The target was a TrbM/KikA/MpfK family conjugal transfer protein from Paenalcaligenes.

Target sequence: MPNKKYSKWLLLPLAAFFMLNSSQAELLTGETRLACEAILCLSSSVRPNECNPALKHYFGIKRYSKGVLDWGKTISARKSFLGLCPASSSVDTGNMPALINDIAQGAGRCDADYLNKRLRIRKTRRECTLGDGSDRDSCYQVSYYVISDKKPAYCQAYEDNGLIALDKTQYVGSPEAGGKWVTVSRYE

Starting minibinder: QKEEEKEEYLRELEELMRKLERKLEKKIRFRGGDGRGFFIRMRLFMRELRKQVREVRRRARRRRRRR

In silico complex, binder last:
């Protein structure tokens, strides 16, 4: 029976070893190297195969609260990871905290597929039918979904960061006419 | 040994950066700040990493000579 004695375990192991900063011990090895690669790979819309290990690691950073993905904690952990790259802390590289924040807020959360799933809004409309000559019109509510045409502010910030070169998303159509987000390439 | 590993990682990062730059130049033109800011940042980024790798190499060579 796995549901006994929970309290005594939670107090000891979590406090014993705060070695979370040990990954900063060596330049360009292990997690520090992956952080530098992730910054490079997430600062543009191009994804050569060399990006795969860093992006697998980056997107594998997930934190949960009560079994549900906790975006606040996940974003904080991803920011800490990107900050492991030594170049990200140099004062002469511009506004790296803002760059890292825009990446952590937006990467993987602003592509057209993600927006079309995340920005669904349930709506209702009245539909009425005519009676067969002995009744007045009957009206009822019909539920349907549209995709919002409002880009999240964190996505706008990620796309518009002057130190980041992303393909942008654009809304085509209107919500009531089946509108959705698409990726816009400047080279087409 | 650690020095050699860091040199290889730096070469891999430089190759990645150059590949990103080539692919991006095919996709964007210089207009406003989007493309220019990215390319300037990448150069500064790699300059800092090269500096750090040179310092690691200097320390490793001094350790070998003191043996």
């Amino acid at each position: 029976m796995p549901n006994k004695k929970y309290s005594k375990w939670l107090l000891l192991p979590l406090a014993a070893f705060f070695m979370l900063n040990s990954s900063q011990a060596e330049l360009l090895t292990g997690e520090t190297r992956l952080a530098c690669e992730a910054i490079l790979c997430l600062s543009s819309s191009v994804r050569p195969n060399e990006c795969n290990p860093a992006l697998k690691h980056y997107f594998g950073i997930k934190r949960y609260s009560k079994g549900v993905l906790d975006w606040g904690k996940t974003i904080s952990a991803r920011k800490s990871f990107l900050g492991l790259c030594p170049a990200s802390s140099s004062v002469d590289t511009g506004n790296m905290p803002a760059l890292i924040n825009d990446i952590a807020q937006g990467a993987g959360r602003c592509d057209a597929d993600y927006l079309n799933k995340r920005l669904r809004i349930r709506k209702t409309r009245r539909e009425c039918t005519l009676g067969d000559g002995s009744d007045r019109d009957s009206c009822y509510q019909v539920s349907y979904y549209v995709i919002s045409d409002k880009k999240p502010a964190y996505c706008q910030a990620y796309e518009d960061n002057g130190l980041i070169a992303l393909d942008k998303t654009q809304y085509v159509g209107s919500p009531e006419a089946g509108g959705k987000w698409v990726t816009v390439s400047r080279y087409e | 040994q650690k020095e050699e590993e860091k040199e290889e990682y730096l070469r891999e990062l430089e190759e990645l950066m150059r590949k990103l730059e080539r692919k991006l130049e095919k996709k964007i033109r210089f207009r406003g700040g989007d493309g220019r800011g990215f390319f300037i940042r990448m150069r500064l980024f790699m300059r800092e990493l090269r500096k750090q790798v040179r310092e690691v190499r200097r320390r490793a060579r001094r350790r070998r000579r003191r043996r």

All structures here were predicted, and every outcome rests on computed scoring of their interfaces rather than on measurement.

## Mutant 1

The starting binder received p.Leu10Ile, p.Arg31Lys, p.Leu44Phe and p.Phe45Trp. Leu10 touched target Leu28, Leu44 touched target Thr93, and Arg31 had no stable partner. Phe45 sat among the target's Cys36, Ile39, Leu40, Cys85 and Ala87.

Predicted affinity was far lower, with no reliable pose. Tryptophan may have been too large for that hydrophobic pocket.

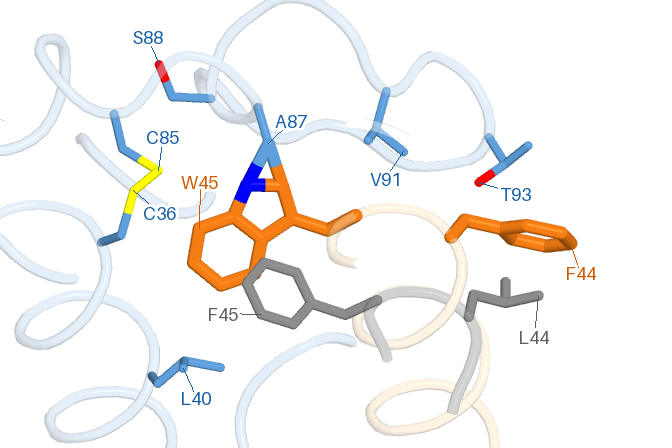
p.Phe45Trp and p.Leu44Phe near target Cys36, Leu40, Ala87 and Thr93, with old side chains gray, new ones orange and target residues blue. Dashes in these pictures mark polar contacts in a single prediction; only those that persist from model to model count as bonds in the text.

## Mutant 2

This mutant combined p.Lys23Asp, p.Arg41Leu, p.Leu44Ser and p.Val53Ala. Lys23 lay against target Val46 and Pro48, while Val53 grazed target Leu27 and Leu28. Arg41 and Leu44 both met target Thr93, the arginine hydrogen-bonding to it and also touching Gly94, Met96 and Leu163.

It was superior by the score and became the parent, the base for further mutations. Leu41 nestled against target Leu40, Met96 and Leu99, a nonpolar patch that plausibly suited leucine better than a charge. The other mutated positions lost contact, although binder Met17 now reached target Leu40. No mutation was tested alone.

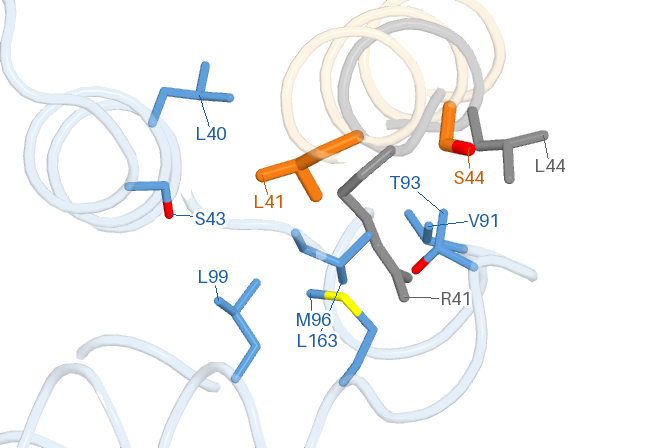
p.Arg41Leu and p.Leu44Ser beside target Leu40, Thr93, Met96 and Leu99.

## Mutant 3

Next came p.Met17Leu, p.Lys27Met, p.Phe38Tyr and p.Gln52Arg. Met17 touched target Leu40, Phe38 covered target Leu40, Ser43 and Ser44, and Gln52 met target Leu28. Lys27 hydrogen-bonded to target Ser45 and formed a salt bridge with Asp167.

The mutant was far inferior by the score and could not be placed confidently. Methionine cannot replace lysine's charged interactions, which may have contributed.

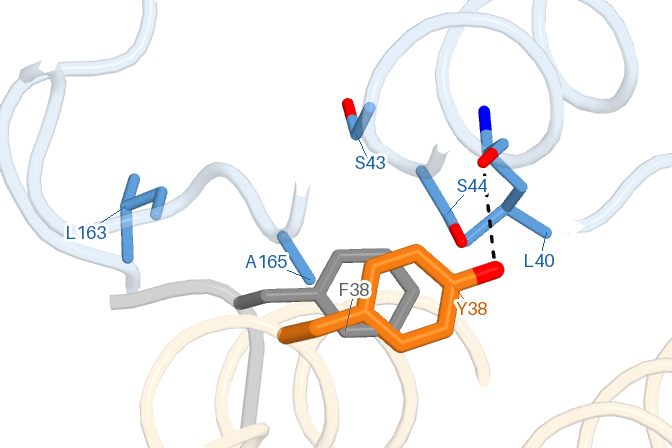
p.Phe38Tyr near target Leu40, Ser43 and Ser44.

## Mutant 4

The second helix took p.Gly37Glu, p.Phe38Tyr, p.Ile40Tyr and p.Leu41Trp. Gly37 skimmed target Gly162 and Leu163, Ile40 lacked a steady contact, and Phe38 and Leu41 shared target Leu40.

Predicted affinity fell sharply, leaving the pose uncertain. Enlarging so many neighbours may have crowded the interface.

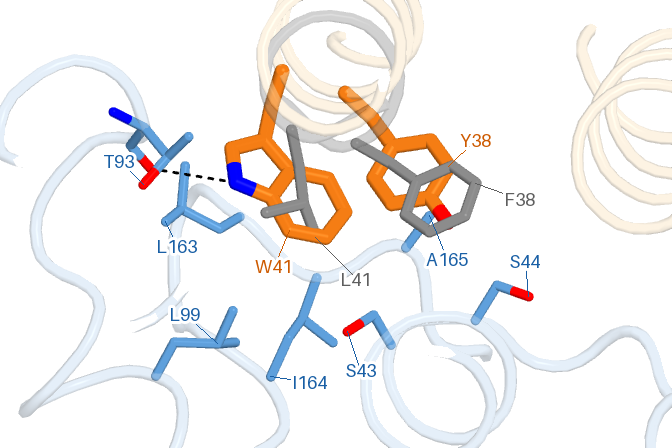
p.Leu41Trp and p.Phe38Tyr near target Ser43, Ser44, Leu99 and Leu163.

## Mutant 5

The mutations were p.Gly33Glu, p.Ile40Lys, p.Gln52Glu and p.Arg59Val. Gln52 rested on target Leu28, loop residue Gly33 brushed target Arg186, and Arg59 brushed target Gln24. Ile40 had no regular partner.

By the score this was far inferior, with no dependable pose. The parent's sparse contacts at these positions did not explain why.

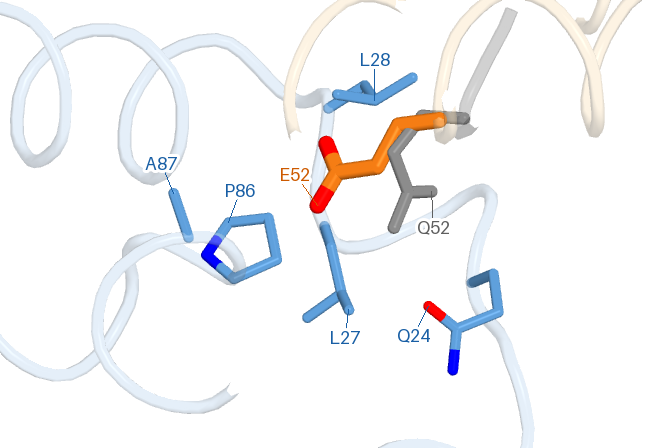
p.Gln52Glu, overlaid on the parent's pose, near target Leu27, Leu28 and Pro86.

## Mutant 6

Here p.Leu16Gln joined p.Ile40His, p.Met42Leu and p.Gln52Asp. Leu16 lay against target Glu37, Cys41 and Glu50, Met42 grazed target Leu40, and Gln52 touched target Leu28. Ile40 was free.

Predicted affinity was much lower, and no trustworthy pose emerged. Polar glutamine may have covered target Cys41 less well than leucine.

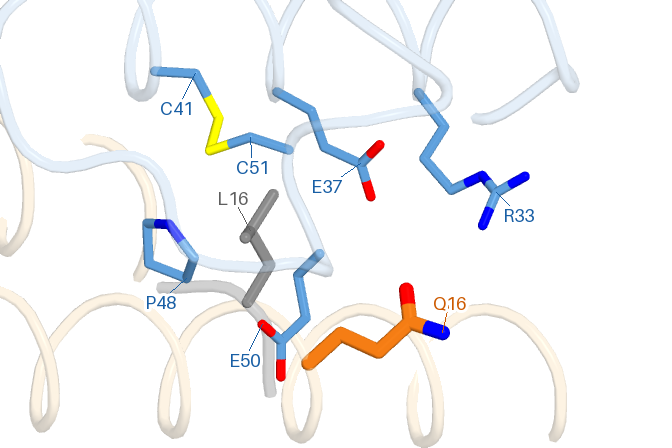
p.Leu16Gln beside target Glu37, Cys41 and Glu50.

## Mutant 7

This set comprised p.Leu13Ile, p.Asp23Gln, p.Ile28Val and p.Leu41Trp. Leu13 touched target Cys36 and Glu37, Asp23 met target Val46, and Ile28 skimmed target Tyr187. Leu41 occupied the target's Leu40, Met96 and Leu99 patch.

The mutant proved inferior by the score. Trp41 additionally reached target Ile39, Ser43 and Leu163 and hydrogen-bonded to the Thr93 backbone. However, Ile13 lost target Cys36, and binder Lys27 lost its bond to target Ser45. The extra bulk may have disturbed the fit elsewhere.

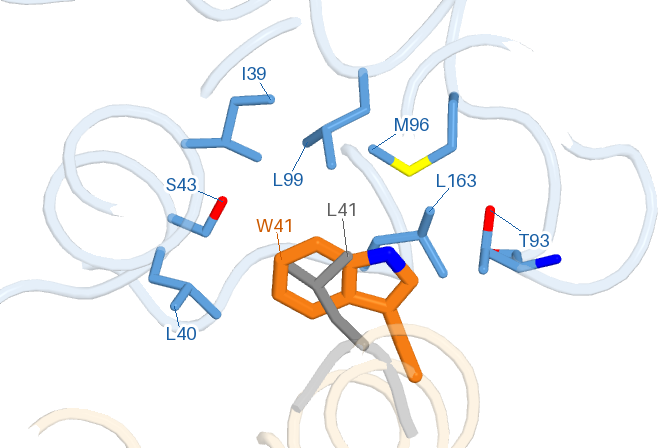
p.Leu41Trp among target Ile39, Leu40, Thr93, Met96 and Leu163.

## Mutant 8

The parent received p.Asp23Glu, p.Gly37Ala, p.Phe38Met and p.Arg59Lys. Phe38 covered target Leu40, Ser43 and Ser44, and Asp23 touched target Val46. Gly37 and Arg59 made only glancing contacts.

Predicted affinity dropped steeply, and the binder had no reliable placement. Flexible methionine may have been a poor substitute for a flat ring.

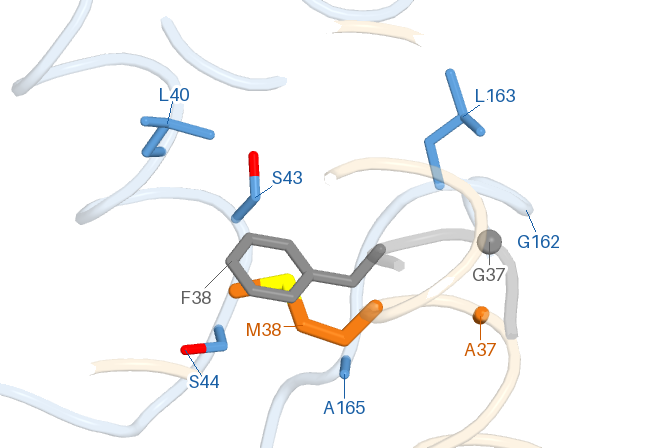
p.Phe38Met and p.Gly37Ala near target Leu40, Ser43, Gly162 and Leu163.

## Mutant 9

This mutant carried p.Leu20Asp, p.Lys27Arg, p.Glu48Phe and p.Gln52Leu. On the target, Leu20 had contacted Leu40 and Pro48, Lys27 had engaged Ser45 and Asp167, Glu48 had met Ala87, and Gln52 had met Leu28.

It was far inferior by the score, its pose unresolved. Burying aspartate against nonpolar target residues was a likely cost.

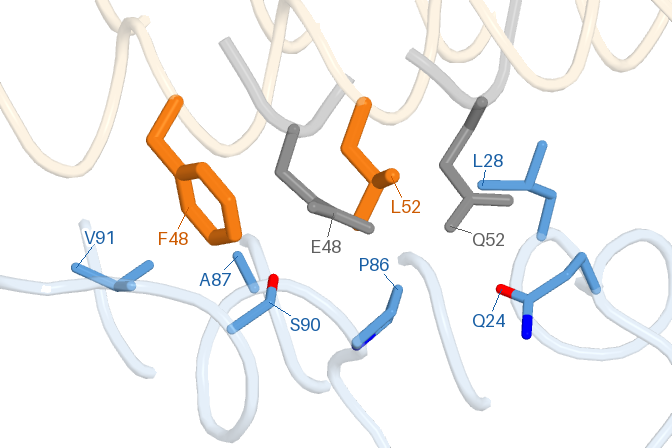
p.Glu48Phe and p.Gln52Leu, overlaid on the parent's pose, near target Leu28, Pro86 and Ala87.

## Mutant 10

The changes were p.Leu24Gln, p.Arg31Ser, p.Gly33Asn and p.Glu48Gln. Leu24 touched target Val46 and Ala165, Arg31 lay on target Tyr187, Gly33 brushed target Arg186, and Glu48 met target Ala87.

Much lower affinity was predicted. Gln48 kept target Ala87, but Gln24 lost target Val46, and neither Ser31 nor Asn33 held a contact. Weaker packing around the binder's loop probably mattered.

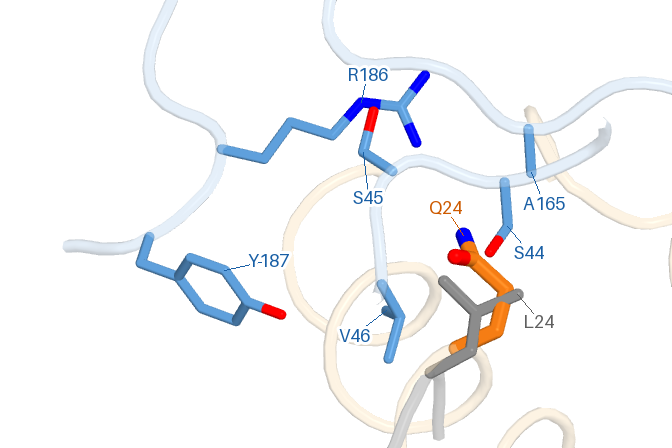
p.Leu24Gln near target Val46 and Ala165.

## Mutant 11

Here p.Asp34Glu, p.Phe38Ile, p.Phe45Tyr and p.Arg59Leu were combined. Both phenylalanines pressed on target Leu40, with Phe45 filling the neighbouring pocket. Asp34 and Arg59 had little or no contact.

The score made this far inferior, and no credible pose was found. Tyrosine's hydroxyl may have been unwelcome in the pocket, and isoleucine removed the ring at position 38.

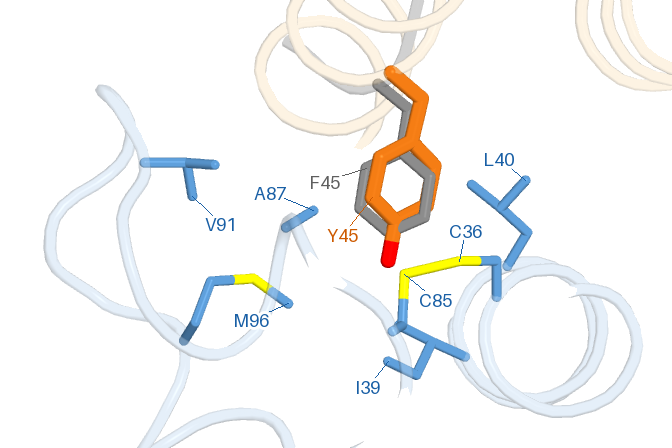
p.Phe45Tyr among target Cys36, Ile39, Leu40, Cys85 and Ala87.

## Mutant 12

The mutations were p.Glu12Asn, p.Asp23Ser, p.Leu24Val and p.Phe38Ile. Glu12 formed a salt bridge with target Arg33, Asp23 and Leu24 touched target Val46, and Phe38 covered target Leu40, Ser43 and Ser44.

Predicted affinity was far lower, without a dependable pose. Losing the charge pair and shrinking hydrophobic side chains could both have hurt.

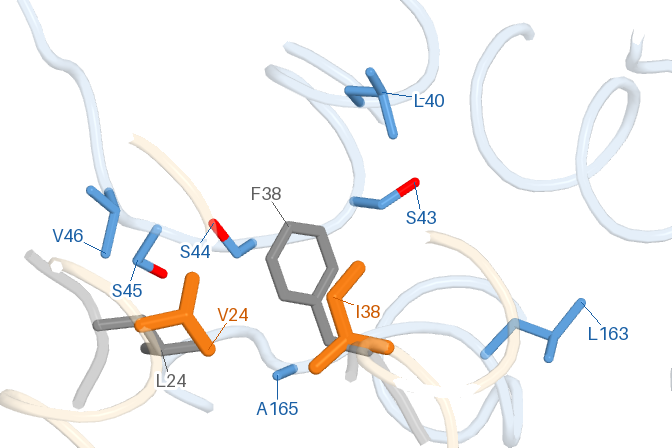
p.Phe38Ile and p.Leu24Val near target Leu40, Ser44, Val46 and Ala165.

## Mutant 13

This set was p.Lys6Gln, p.Tyr9Asn, p.Lys26Arg and p.Val56Ser. In the first helix, Lys6 grazed target Leu28, and Tyr9 lay on target Thr29 and Arg33. Lys26 and Val56 had no stable partners.

Predicted affinity was higher, and this became the parent. Asn9 hydrogen-bonded to target Arg33 and the Leu28 backbone, while Gln6 reached target Leu27. Arg26 and Ser56 stayed free. The small amide may have anchored this end of the helix, though its effect was not isolated.

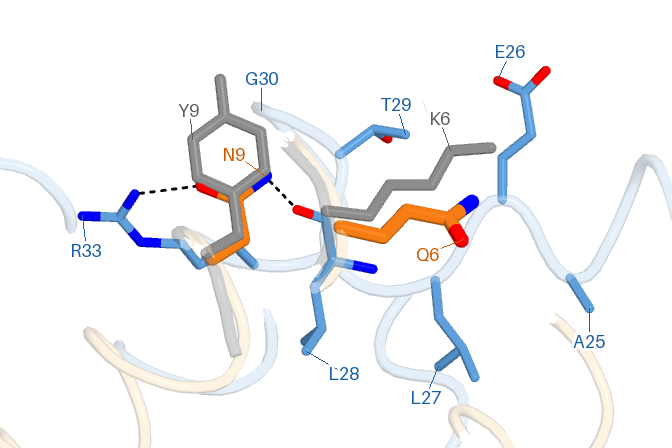
p.Tyr9Asn and p.Lys6Gln beside target Leu27, Leu28, Thr29 and Arg33.

## Mutant 14

The new parent took p.Leu16Phe, p.Met17Ile, p.Leu49Lys and p.Arg59Tyr. On the target, Leu16 had touched Glu37, Cys41 and Glu50, Met17 had met Leu40, Leu49 had contacted Leu28 and Ala87, and Arg59 had skimmed Ala25.

The result was far inferior by the score and lacked a reliable pose. Lysine's charge probably suited its nonpolar surroundings poorly, and phenylalanine may have crowded position 16.

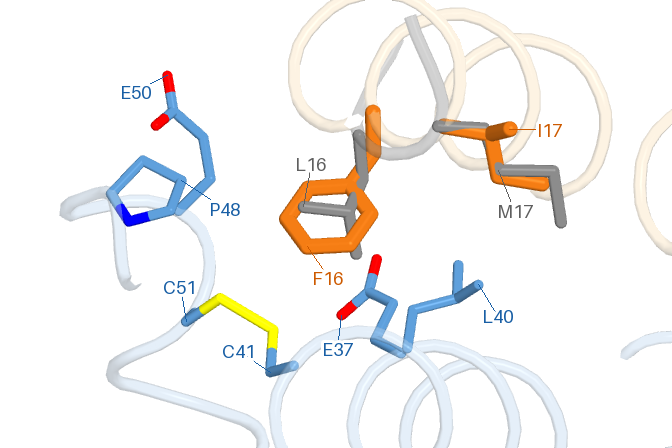
p.Leu16Phe and p.Met17Ile near target Glu37, Leu40, Cys41 and Glu50.

## Mutant 15

This mutant combined p.Leu13Phe, p.Asp23Val, p.Arg31Thr and p.Phe45Gln. Leu13 touched target Glu37, Asp23 met target Val46, and Phe45 filled its pocket. Arg31 now formed a salt bridge with target Asp167 and hydrogen-bonded to the Val184 and Tyr187 backbones.

Predicted affinity fell a long way. Phe13 gained target Leu28, Cys36 and Leu40, and Val23 kept its contact. But Gln45 retained only target Ala87, and Thr31 only packing against target Tyr187. Those losses likely outweighed the gains.

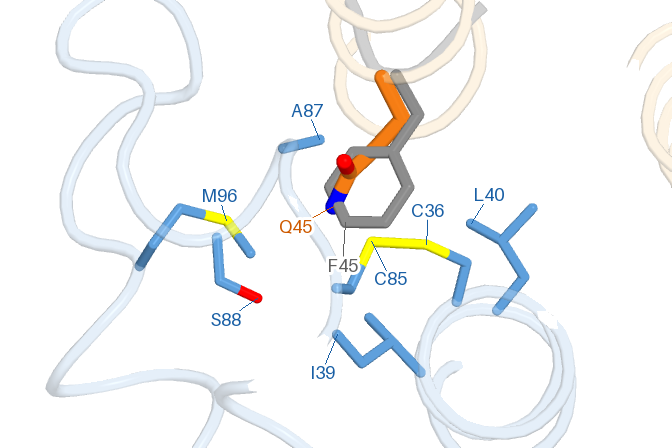
p.Phe45Gln among target Ile39, Leu40, Cys85, Ala87 and Met96.

## Mutant 16

The mutations were p.Asn9Tyr, p.Leu13Tyr, p.Leu20Phe and p.Gly37Leu. Asn9 bonded to target Leu28 and Arg33, Leu13 touched target Glu37, Leu20 contacted target Leu40 and Pro48, and Gly37 skimmed target Gly162 and Leu163.

This was far inferior by the score, with an uncertain pose. An earlier parent had tolerated Tyr9, so added bulk at the other positions seemed the likelier cause.

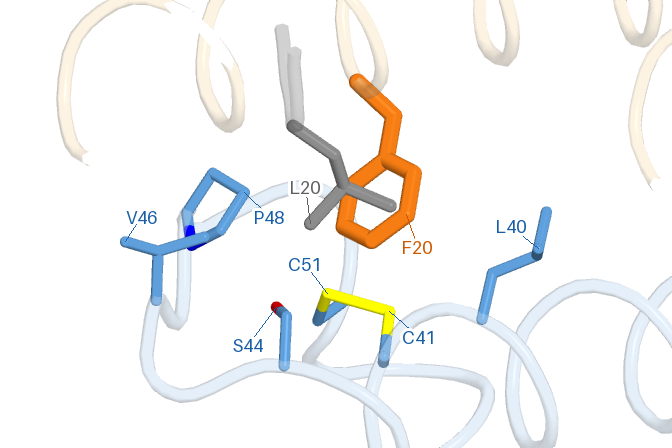
p.Leu20Phe, overlaid on the parent's pose, near target Leu40, Val46 and Pro48.

## What the predictions favored

Mutant 13, which retained the mutations of mutant 2, was the best design. It was far superior to the start by the score, and its interface was confidently predicted.

Final sequence: QKEEEQEENLRELEELMRKLERDLERKIRFRGGDGRGFFILMRSFMRELRKQARESRRRARRRRRRR

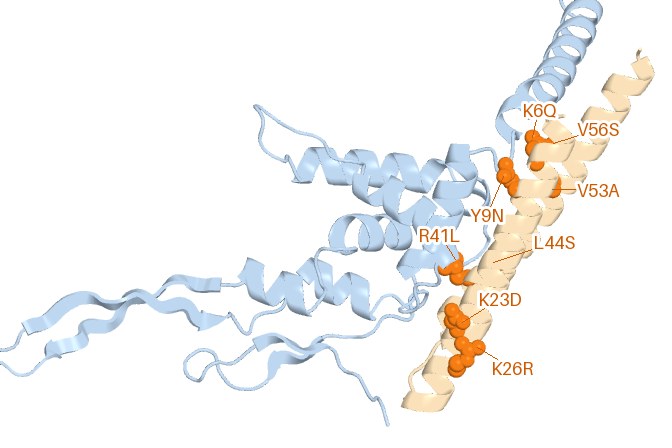
The final complex, with the target pale blue, the binder pale orange and side chains differing from the start as orange spheres.

The predictions favored a hydrophobic core around target Leu40, built from binder Met17, Leu20, Phe38, Leu41 and Phe45, with Leu16, Leu24 and Leu49 alongside. Polar side chains suited the edges: binder Asn9 and Glu12 at target Arg33, and binder Lys27 and Arg31 at target Asp167.

They argued against replacing either core phenylalanine, putting polar or charged groups at the core and flanking leucines, enlarging positions 16, 20, 37 or 41, or removing the edge salt bridges. Because mutations always came in groups, these preferences remained inferences.